# Designing a minibinder against a UspA domain

The target is a UspA domain-containing protein from the Terrabacteria group, a member of the universal stress protein family.

Target sequence: MEISSILYATDGSPHARKALDWVADIAVRRRAKVIIVTAYEPIPRDLGTPYLEELMARRPAEGEALVREAAAVIDQQGLPHEEEVLEGPAAEAILQVAQVRKVDLIVMGSRGRGRLEAALLGSVSQRVVQEAPCPVLIVR

The starting design, a 67-residue minibinder: SREERLERIAGNFEFEDNGIFILVDPSGFDEDEDDDDDDDKEEILELAFDILDELIDEAMELFRERQ

A model of the two together, with the target as the first chain:
């Protein structure tokens, strides 16, 4: 089966960082493009000055730093890559990019920032697995 | 033996066909006390990716069948 594009979703968590190494190796073996996706929490637009302006600067900048870090790893392999920094919810952002870009595989960590959670999958990964338009690799 | 190593490596992958996803736990690759040799570690990772490639193809086929 041909894989032309892989979506890598990250929130900077330990599980997402482990997933990045697996994405890189899969993409090399499959000669696939990597679409790096992160989502930041929606910014309430009724906050007022200066809080709205501070969040409008900070949250996208944090997302850009995350995708730049991941892109550097993929770039070291000489692979094509694209980056998406979106205002989420995270599961919806991931699923929308996967559908619009028609990705062949989604790769993500099993859990996000709730590293003390005993559950096998976090809420984002569980929803992505249930609704994805393609197979999902979960890295623990 | 090679077959025993493959079975141990495969135990770090879970394939779920009711949700069409693959789960991998990389921490299992570090627990073998016989793997002090760098060549053994490189071989283990290569076998793990070979297994993963087959699981990805199986998942894609199952996904196509459910559409």
């Amino acid at each position: 089966m041909e894989i032309s594009s892989i979506l890598y979703a990250t929130d900077g968590s330990p599980h997402a960082r482990k997933a990045l190494d697996w994405v890189a190796d899969i993409a090399v073996r499959r000669r696939a493009k990597v679409i790096i996706v992160t989502a930041y929490e929606p910014i309430p637009r009724d906050l007022g000055t200066p809080y709205l302006e501070e969040l409008m600067a900070r949250r996208p900048a944090e997302g850009e730093a995350l995708v730049r870090e991941a892109a550097a790893v993929i770039d070291q392999q000489g692979l094509p890559h694209e980056e998406e920094v979106l205002e989420g919810p995270a599961a919806e952002a991931i699923l929308q990019v996967a559908q619009v870009r028609k990705v062949d595989l989604i790769v993500m960590g099993s859990r996000g920032r709730g590293r003390l959670e005993a559950a096998l999958l976090g809420s984002v990964s569980q929803r992505v697995v249930q609704e994805a338009p393609c197979p999902v690799l979960i890295v623990r | 033996s090679r077959e025993e190593r493959l079975e141990r490596i495969a135990g770090n992958f879970e394939f779920e066909d009711n949700g069409i996803f693959i789960l991998v736990d990389p921490s299992g690759f570090d627990e073998d006390e016989d793997d002090d040799d760098d060549d053994d570690k490189e071989e283990i990772l290569e076998l793990a990716f070979d297994i993963l490639d087959e699981l990805i193809d199986e998942a894609m086929e199952l996904f196509r069948e459910r559409q």

The site combines an exposed strand edge, target V136 to I138, with a helix bearing W22, I26, R29 and R30, flanked by the target's N-terminus and its P133 to P135 loop. The binder pairs its second strand with that edge and lays its second helix alongside.

Every complex here is a computed model, and every binding outcome is a prediction drawn from such models, with nothing measured. Each candidate is made from, and compared with, the best design so far, called the template. All mutations are in the binder.

## Along the pairing strand

Binder I20, in the loop entering the strand, only grazes target P135 and V136. Does I20N bring about stronger predicted binding than the starting design has?

Yes, stronger binding is predicted, and this candidate becomes the template. N20 makes a backbone hydrogen bond with target V136, and binder P26 gains contact with target R140. Asparagine adopts turn conformations more readily than isoleucine, which may let the strand pairing extend.

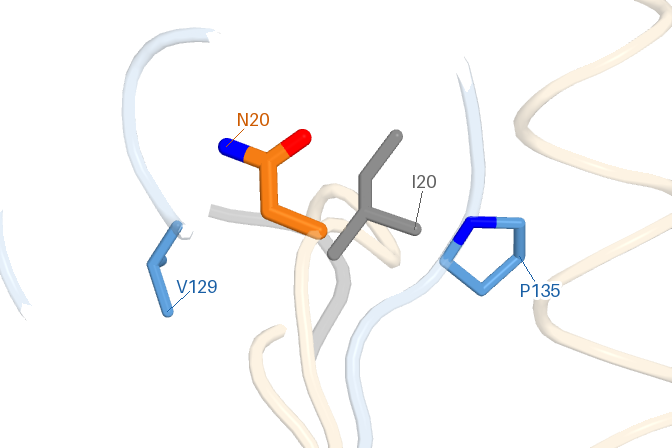
I20N beside target V129 and P135, with the old side chain gray, the new one orange and the target's residues blue. Each close-up shows one of several predicted models, with close polar atoms joined by dashes; a bond that most other predictions lack is treated as absent in the text.

On the strand itself, binder F21 rests against target V129 and V136. Can you tell whether F21I improves or worsens predicted binding?

Neither; it looks neutral, and the template stays. I21 hydrogen-bonds through its backbone to target V136 and I138 and touches L137, while binder N20 and I22 lose their backbone pairing with V136. The strand seems to rearrange, trading contacts for no net gain.

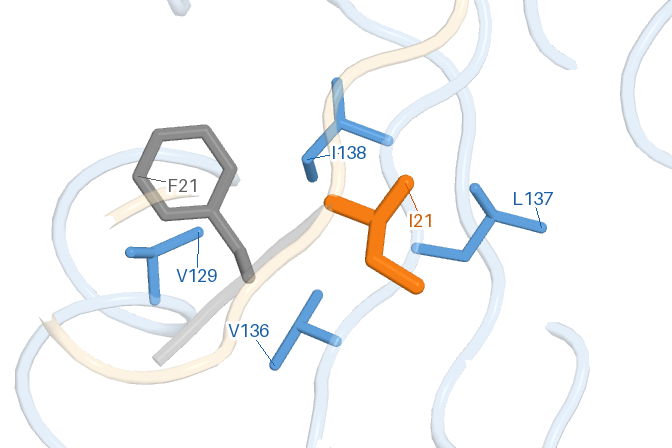
F21I with target V129, V136, L137 and I138.

F21Y/E61A changes the same phenylalanine, along with a helix glutamate that has no lasting target contact. How should this candidate rank against the template in predicted binding?

Above it, so both mutations carry forward. Y21 keeps the contacts with target V129 and V136, A61 brushes target M1, and binder D25 gains a salt bridge to target R140. Tyrosine preserves the ring while better tolerating solvent, and alanine favors helices, so either could be responsible.

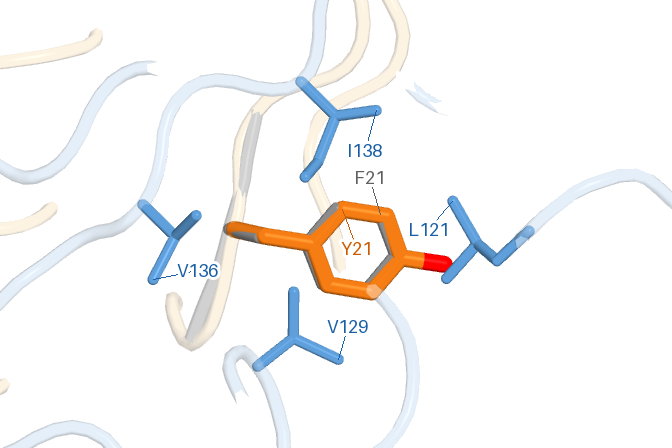
F21Y among target L121, V129, V136 and I138.

Binder L23, on the strand, lies against target I138 and R140, while A59, on the helix, meets target P135. Is L23K/A59R predicted to bind more strongly than the template?

No, predicted binding weakens greatly, and both mutations are dropped. K23 still touches target I138 but brings a positive charge close to R140, which probably repels it. R59 still meets target P135, where its bulk and charge may add to the cost.

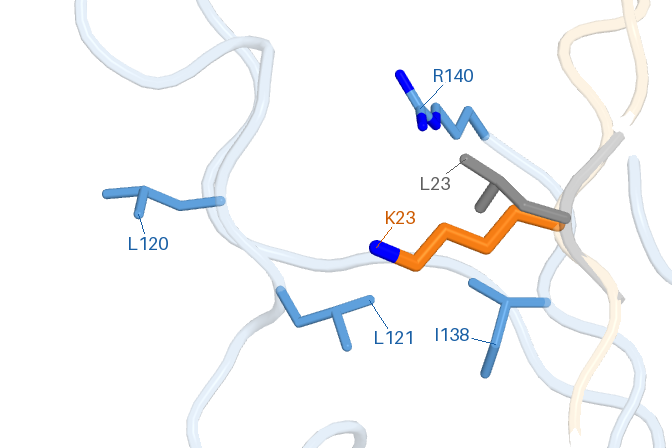
L23K near target L120, L121, I138 and R140.

Binder I22 and V24 pair with the target strand, their side chains touching target L137 and target W22 and V139, respectively. Binder P26, just beyond, also touches W22 and V139. Does I22V/V24M/P26E improve or worsen predicted binding?

It worsens it, and the template stands. V22 and M24 keep the old contacts, and E26 reaches target K18 and hydrogen-bonds to W22 and R140. However, binder F13 leaves target W22 and binder D53 loses its salt bridge to target R29. Losing proline's rigidity or altering the hydrophobic packing may outweigh the new bonds.

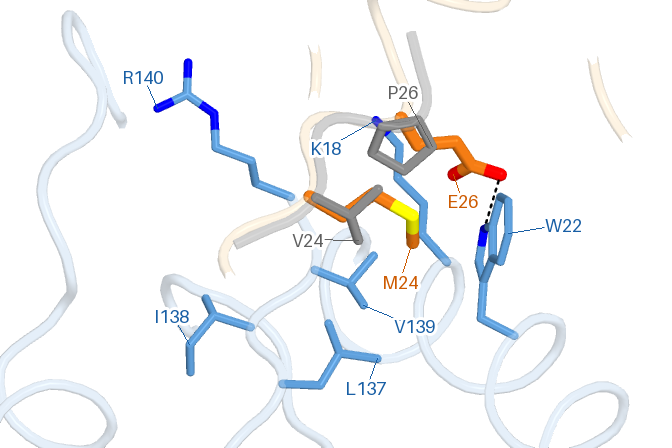
V24M and P26E with target K18, W22, V139 and R140.

L23V/V24L/F49Y changes the leucine on target I138 and R140, the valine on target W22 and V139, and a helix phenylalanine lying across target W22, D25, I26 and R29. Where should it rank against the template?

Higher in predicted binding, making it the new template. V23 retains its contacts, and L24 keeps the backbone pairing and target W22, though not V139. Y49 gives up target I26 but hydrogen-bonds to target D25, and binder N20 bonds to the backbone of target V129. A hydroxyl beside an aspartate is a plausible gain, as is valine's preference for strands, but their shares cannot be separated.

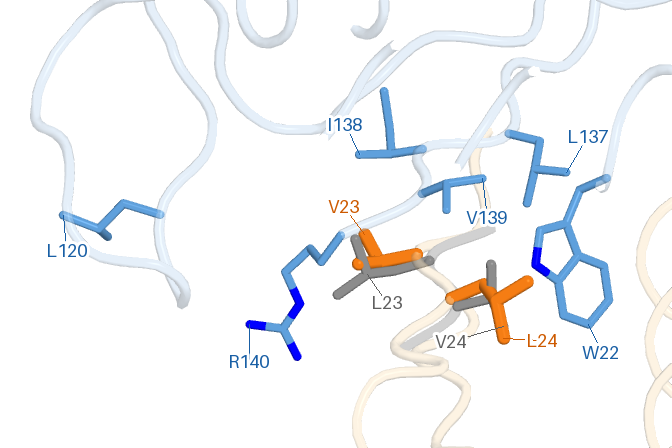
V24L and L23V with target W22, L137, I138, V139 and R140.

## The helices and the loops near target W22

Binder R5, in the first helix, has no regular target contact. In the second, I56 lightly touches target I3, R30 and L105, and F63 covers target P133, C134 and P135. Does R5N/I56L/F63W strengthen predicted binding?

No, it is predicted to bind much more weakly and is set aside. N5 stays clear of the target, L56 presses on target I3, I26 and L105, and W63 extends to target A132. Binder F13, N20 and V23 each lose contact elsewhere, so the new side chains may seat the helix differently.

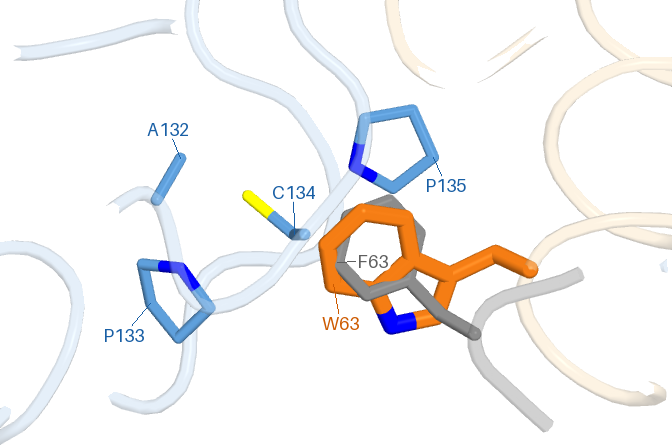
F63W against target A132, P133, C134 and P135.

N12M/I56L combines the same change at the lightly touching I56 with one at a loop asparagine that has no persistent target contact. Can you tell whether predicted binding improves or worsens?

It worsens sharply, so the template is kept. M12 settles on target W22 as binder F13 leaves it, and L56 again meets target I3, I26 and L105. Both candidates containing I56L fare badly, suggesting that leucine's shape fits poorly here, although it is never tried alone.

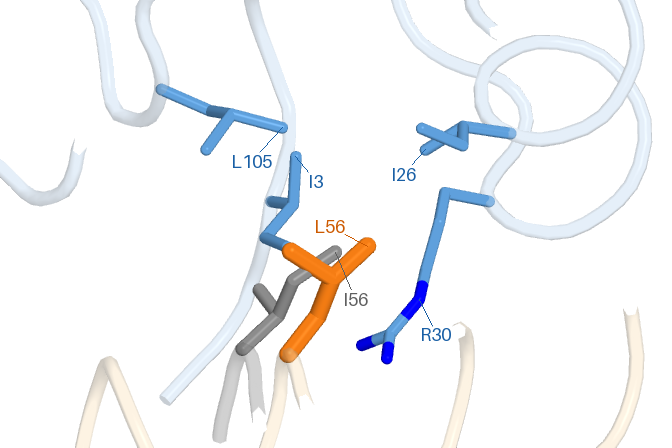
I56L among target I3, I26, R30 and L105.

Binder A59 sets its methyl group against target P135. How should A59L rank against the template?

Below it in predicted binding, and alanine stays. L59 reaches no new target residue, while binder N20 loses its backbone bond to target V136. There is probably room for only a small side chain, which also fits the earlier result with arginine.

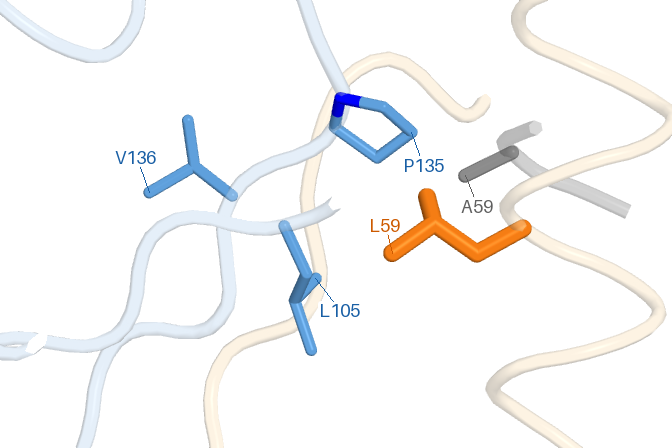
A59L beside target L105, P135 and V136.

Binder F29, in the loop after the strand, touches target W22 in the starting design but no longer does so steadily. Does F29I bring about stronger predicted binding?

No, predicted binding weakens, and the mutation is discarded. I29 does contact target W22, while binder F13 loses it. The phenylalanine may help support the binder's own fold, but the contacts do not settle the reason.

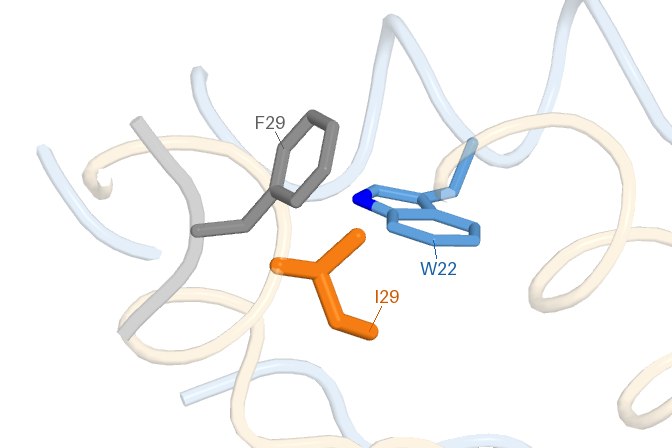
F29I near target W22.

Binder L62, on the second helix, makes no consistent contact with the target. Is L62R expected to improve or worsen binding?

Neither; the prediction is about the same, and the template remains. R62 also stays off the target. Binder N20 loses its bond to target V129, and binder V23 its contact with target I138. Since those losses occur even here, they are weak explanations for other candidates' results.

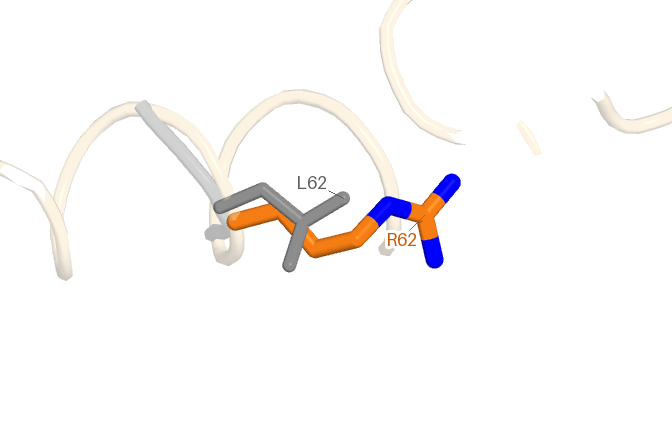
L62R, with no target residue close enough to be drawn.

## Strand, helix and loop side chains

Binder Y21 lies on target V129 and V136, and binder E46, on the helix, forms a salt bridge with target R29. Where should Y21L/E46D rank against the template?

Lower in predicted binding, so neither mutation is kept. L21 touches target V129 and I138, and D46 hardly reaches R29. Aspartate, one carbon shorter, probably cannot span the gap. The lost ring may matter too, although isoleucine was tolerated there in an earlier template.

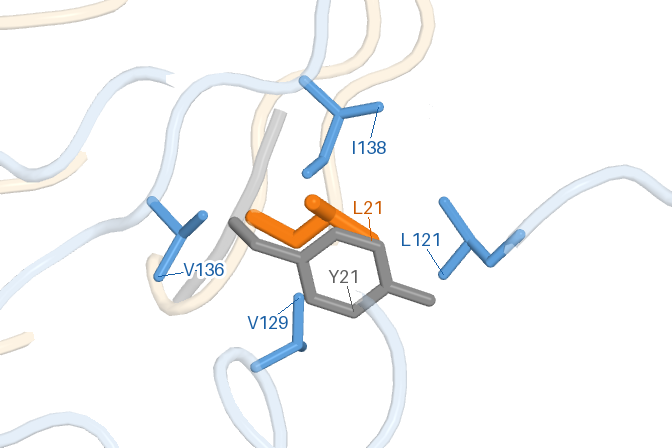
Y21L with target L121, V129, V136 and I138.

Binder D37 belongs to an acidic loop and has no stable target contact. Does D37S give stronger predicted binding?

No; predicted binding matches the template, which is retained. S37 makes no contact either, and the interface is unchanged, so this single charge seems unimportant.

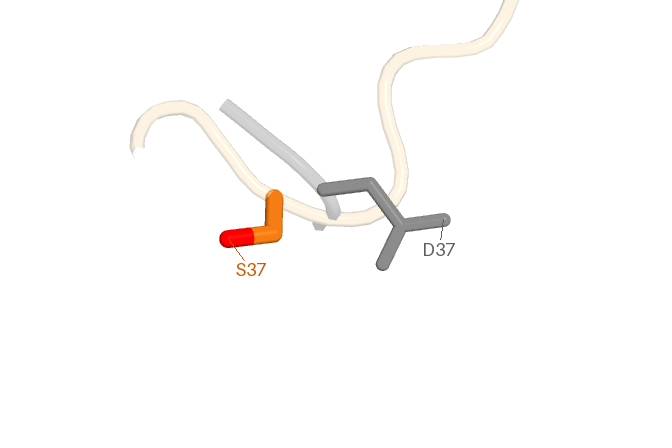
D37S, with no target residue near enough to show.

Binder G11, in the loop after the first helix, has no sustained target contact. Can you tell whether G11D improves or worsens predicted binding?

Neither; it looks neutral and is not carried forward. D11 does not engage the target, and the loop apparently accommodates a side chain here.

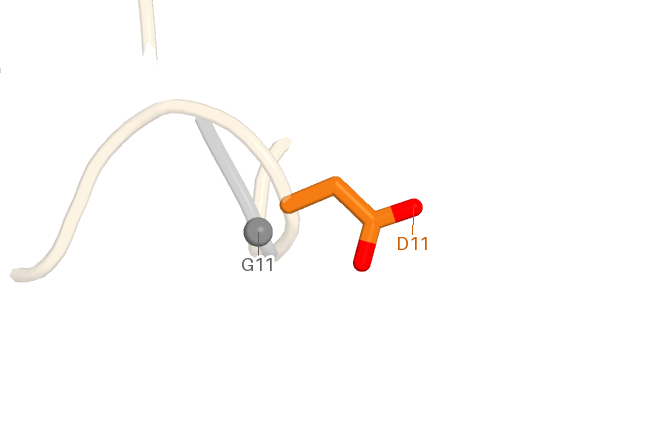
G11D, with no target residue within drawing range.

## The helix face and hydrophobic packing

Binder D53 forms a salt bridge and a hydrogen bond with target R30. Further along the helix, M60 nestles against target M1, I3 and P135, and F63 covers target P133 to P135. How should D53Y/M60R/F63K rank against the template?

Far below it in predicted binding, and the template holds. Y53 touches target I3 and R30 without the salt bridge. R60 and K63 hydrogen-bond to the backbones of target E2 and A132 but give up I3 and P133, respectively. Removing a charge pair while placing charges on a nonpolar patch probably costs more than these bonds return.

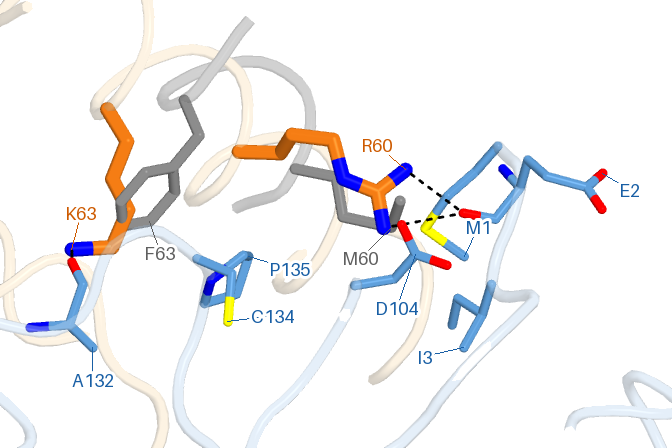
M60R and F63K with target M1, E2, I3, A132, C134 and P135.

Binder V23 touches target I138 and R140, binder L24 meets target W22, and binder F63 sits on the target's P133 to P135 loop. Does V23I/L24V/F63W bring about stronger predicted binding?

No, weaker binding is predicted, and the candidate is passed over. I23 loses target I138, V24 regains target V139, and W63 adds target A132 and a hydrogen bond to the backbone of P133. Meanwhile binder Y49 loses its hold on target D25 and R29. Both candidates with F63W fall behind, so the larger ring may shift the helix, though the strand mutations could also contribute.

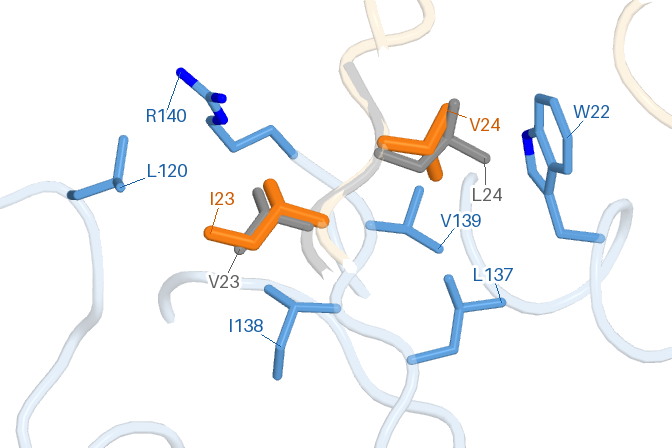
L24V and V23I with target W22, L137, I138, V139 and R140.

Binder F13 leans on target W22 from a loop, and binder L52 reaches from the helix to target W22, I26 and L137. Does F13M/L52V improve or worsen predicted binding?

It worsens it greatly, and neither mutation is adopted. M13 has no steady contact, V52 touches only target W22, and binder Y49 loses its hydrogen bond to target D25. The shorter valine probably leaves a gap in the hydrophobic center, and losing the ring at 13 may compound that.

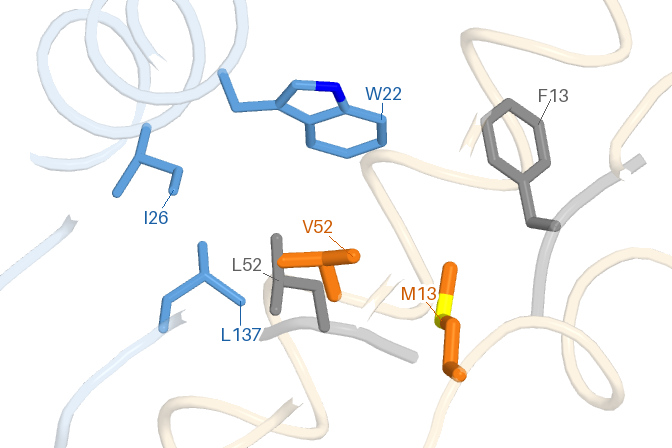
L52V and F13M with target W22, I26 and L137.

## The assembled interface

The best design overall carries I20N/F21Y/L23V/V24L/F49Y/E61A. It is predicted to bind far better than the starting design, with a confidently modelled interface.

Its sequence: SREERLERIAGNFEFEDNGNYIVLDPSGFDEDEDDDDDDDKEEILELAYDILDELIDEAMALFRERQ

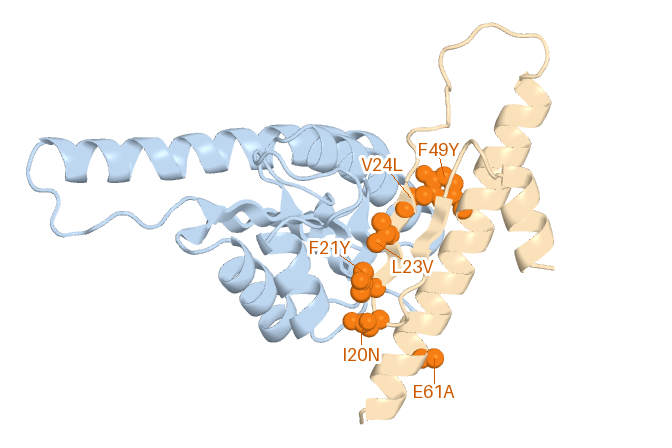
The whole final complex, with the target pale blue, the binder pale orange and the side chains that differ from the start as orange spheres.

The predictions favor a binder strand that pairs with target V136, I138 and R140, entered through asparagine at binder position 20. The favored strand has tyrosine at 21, isoleucine at 22, valine at 23 and leucine at 24, followed by proline at 26, though most of these were changed only in combination.

Around target W22, the models favor phenylalanines at binder 13 and 29, a leucine at 52 long enough to reach target I26 and L137, and a tyrosine at 49 that can bond to target D25. Acidic binder residues E46, D53 and D57 complement target R29 and R30. Toward the target's N-terminus and P135, the preferred helix face is nonpolar and closely fitted, with I56, a small A59, M60 and F63.

The predictions argue against bulk at binder 59 and, less directly, against positive charge near target R140 or on the P135 patch, shorter side chains at 46 and 52, leucine at 56 and tryptophan at 63. Binder positions 11, 37 and 62 tolerate the changes tried. Added contacts alone are a poor guide, since several candidates gain them and are still predicted to bind more weakly.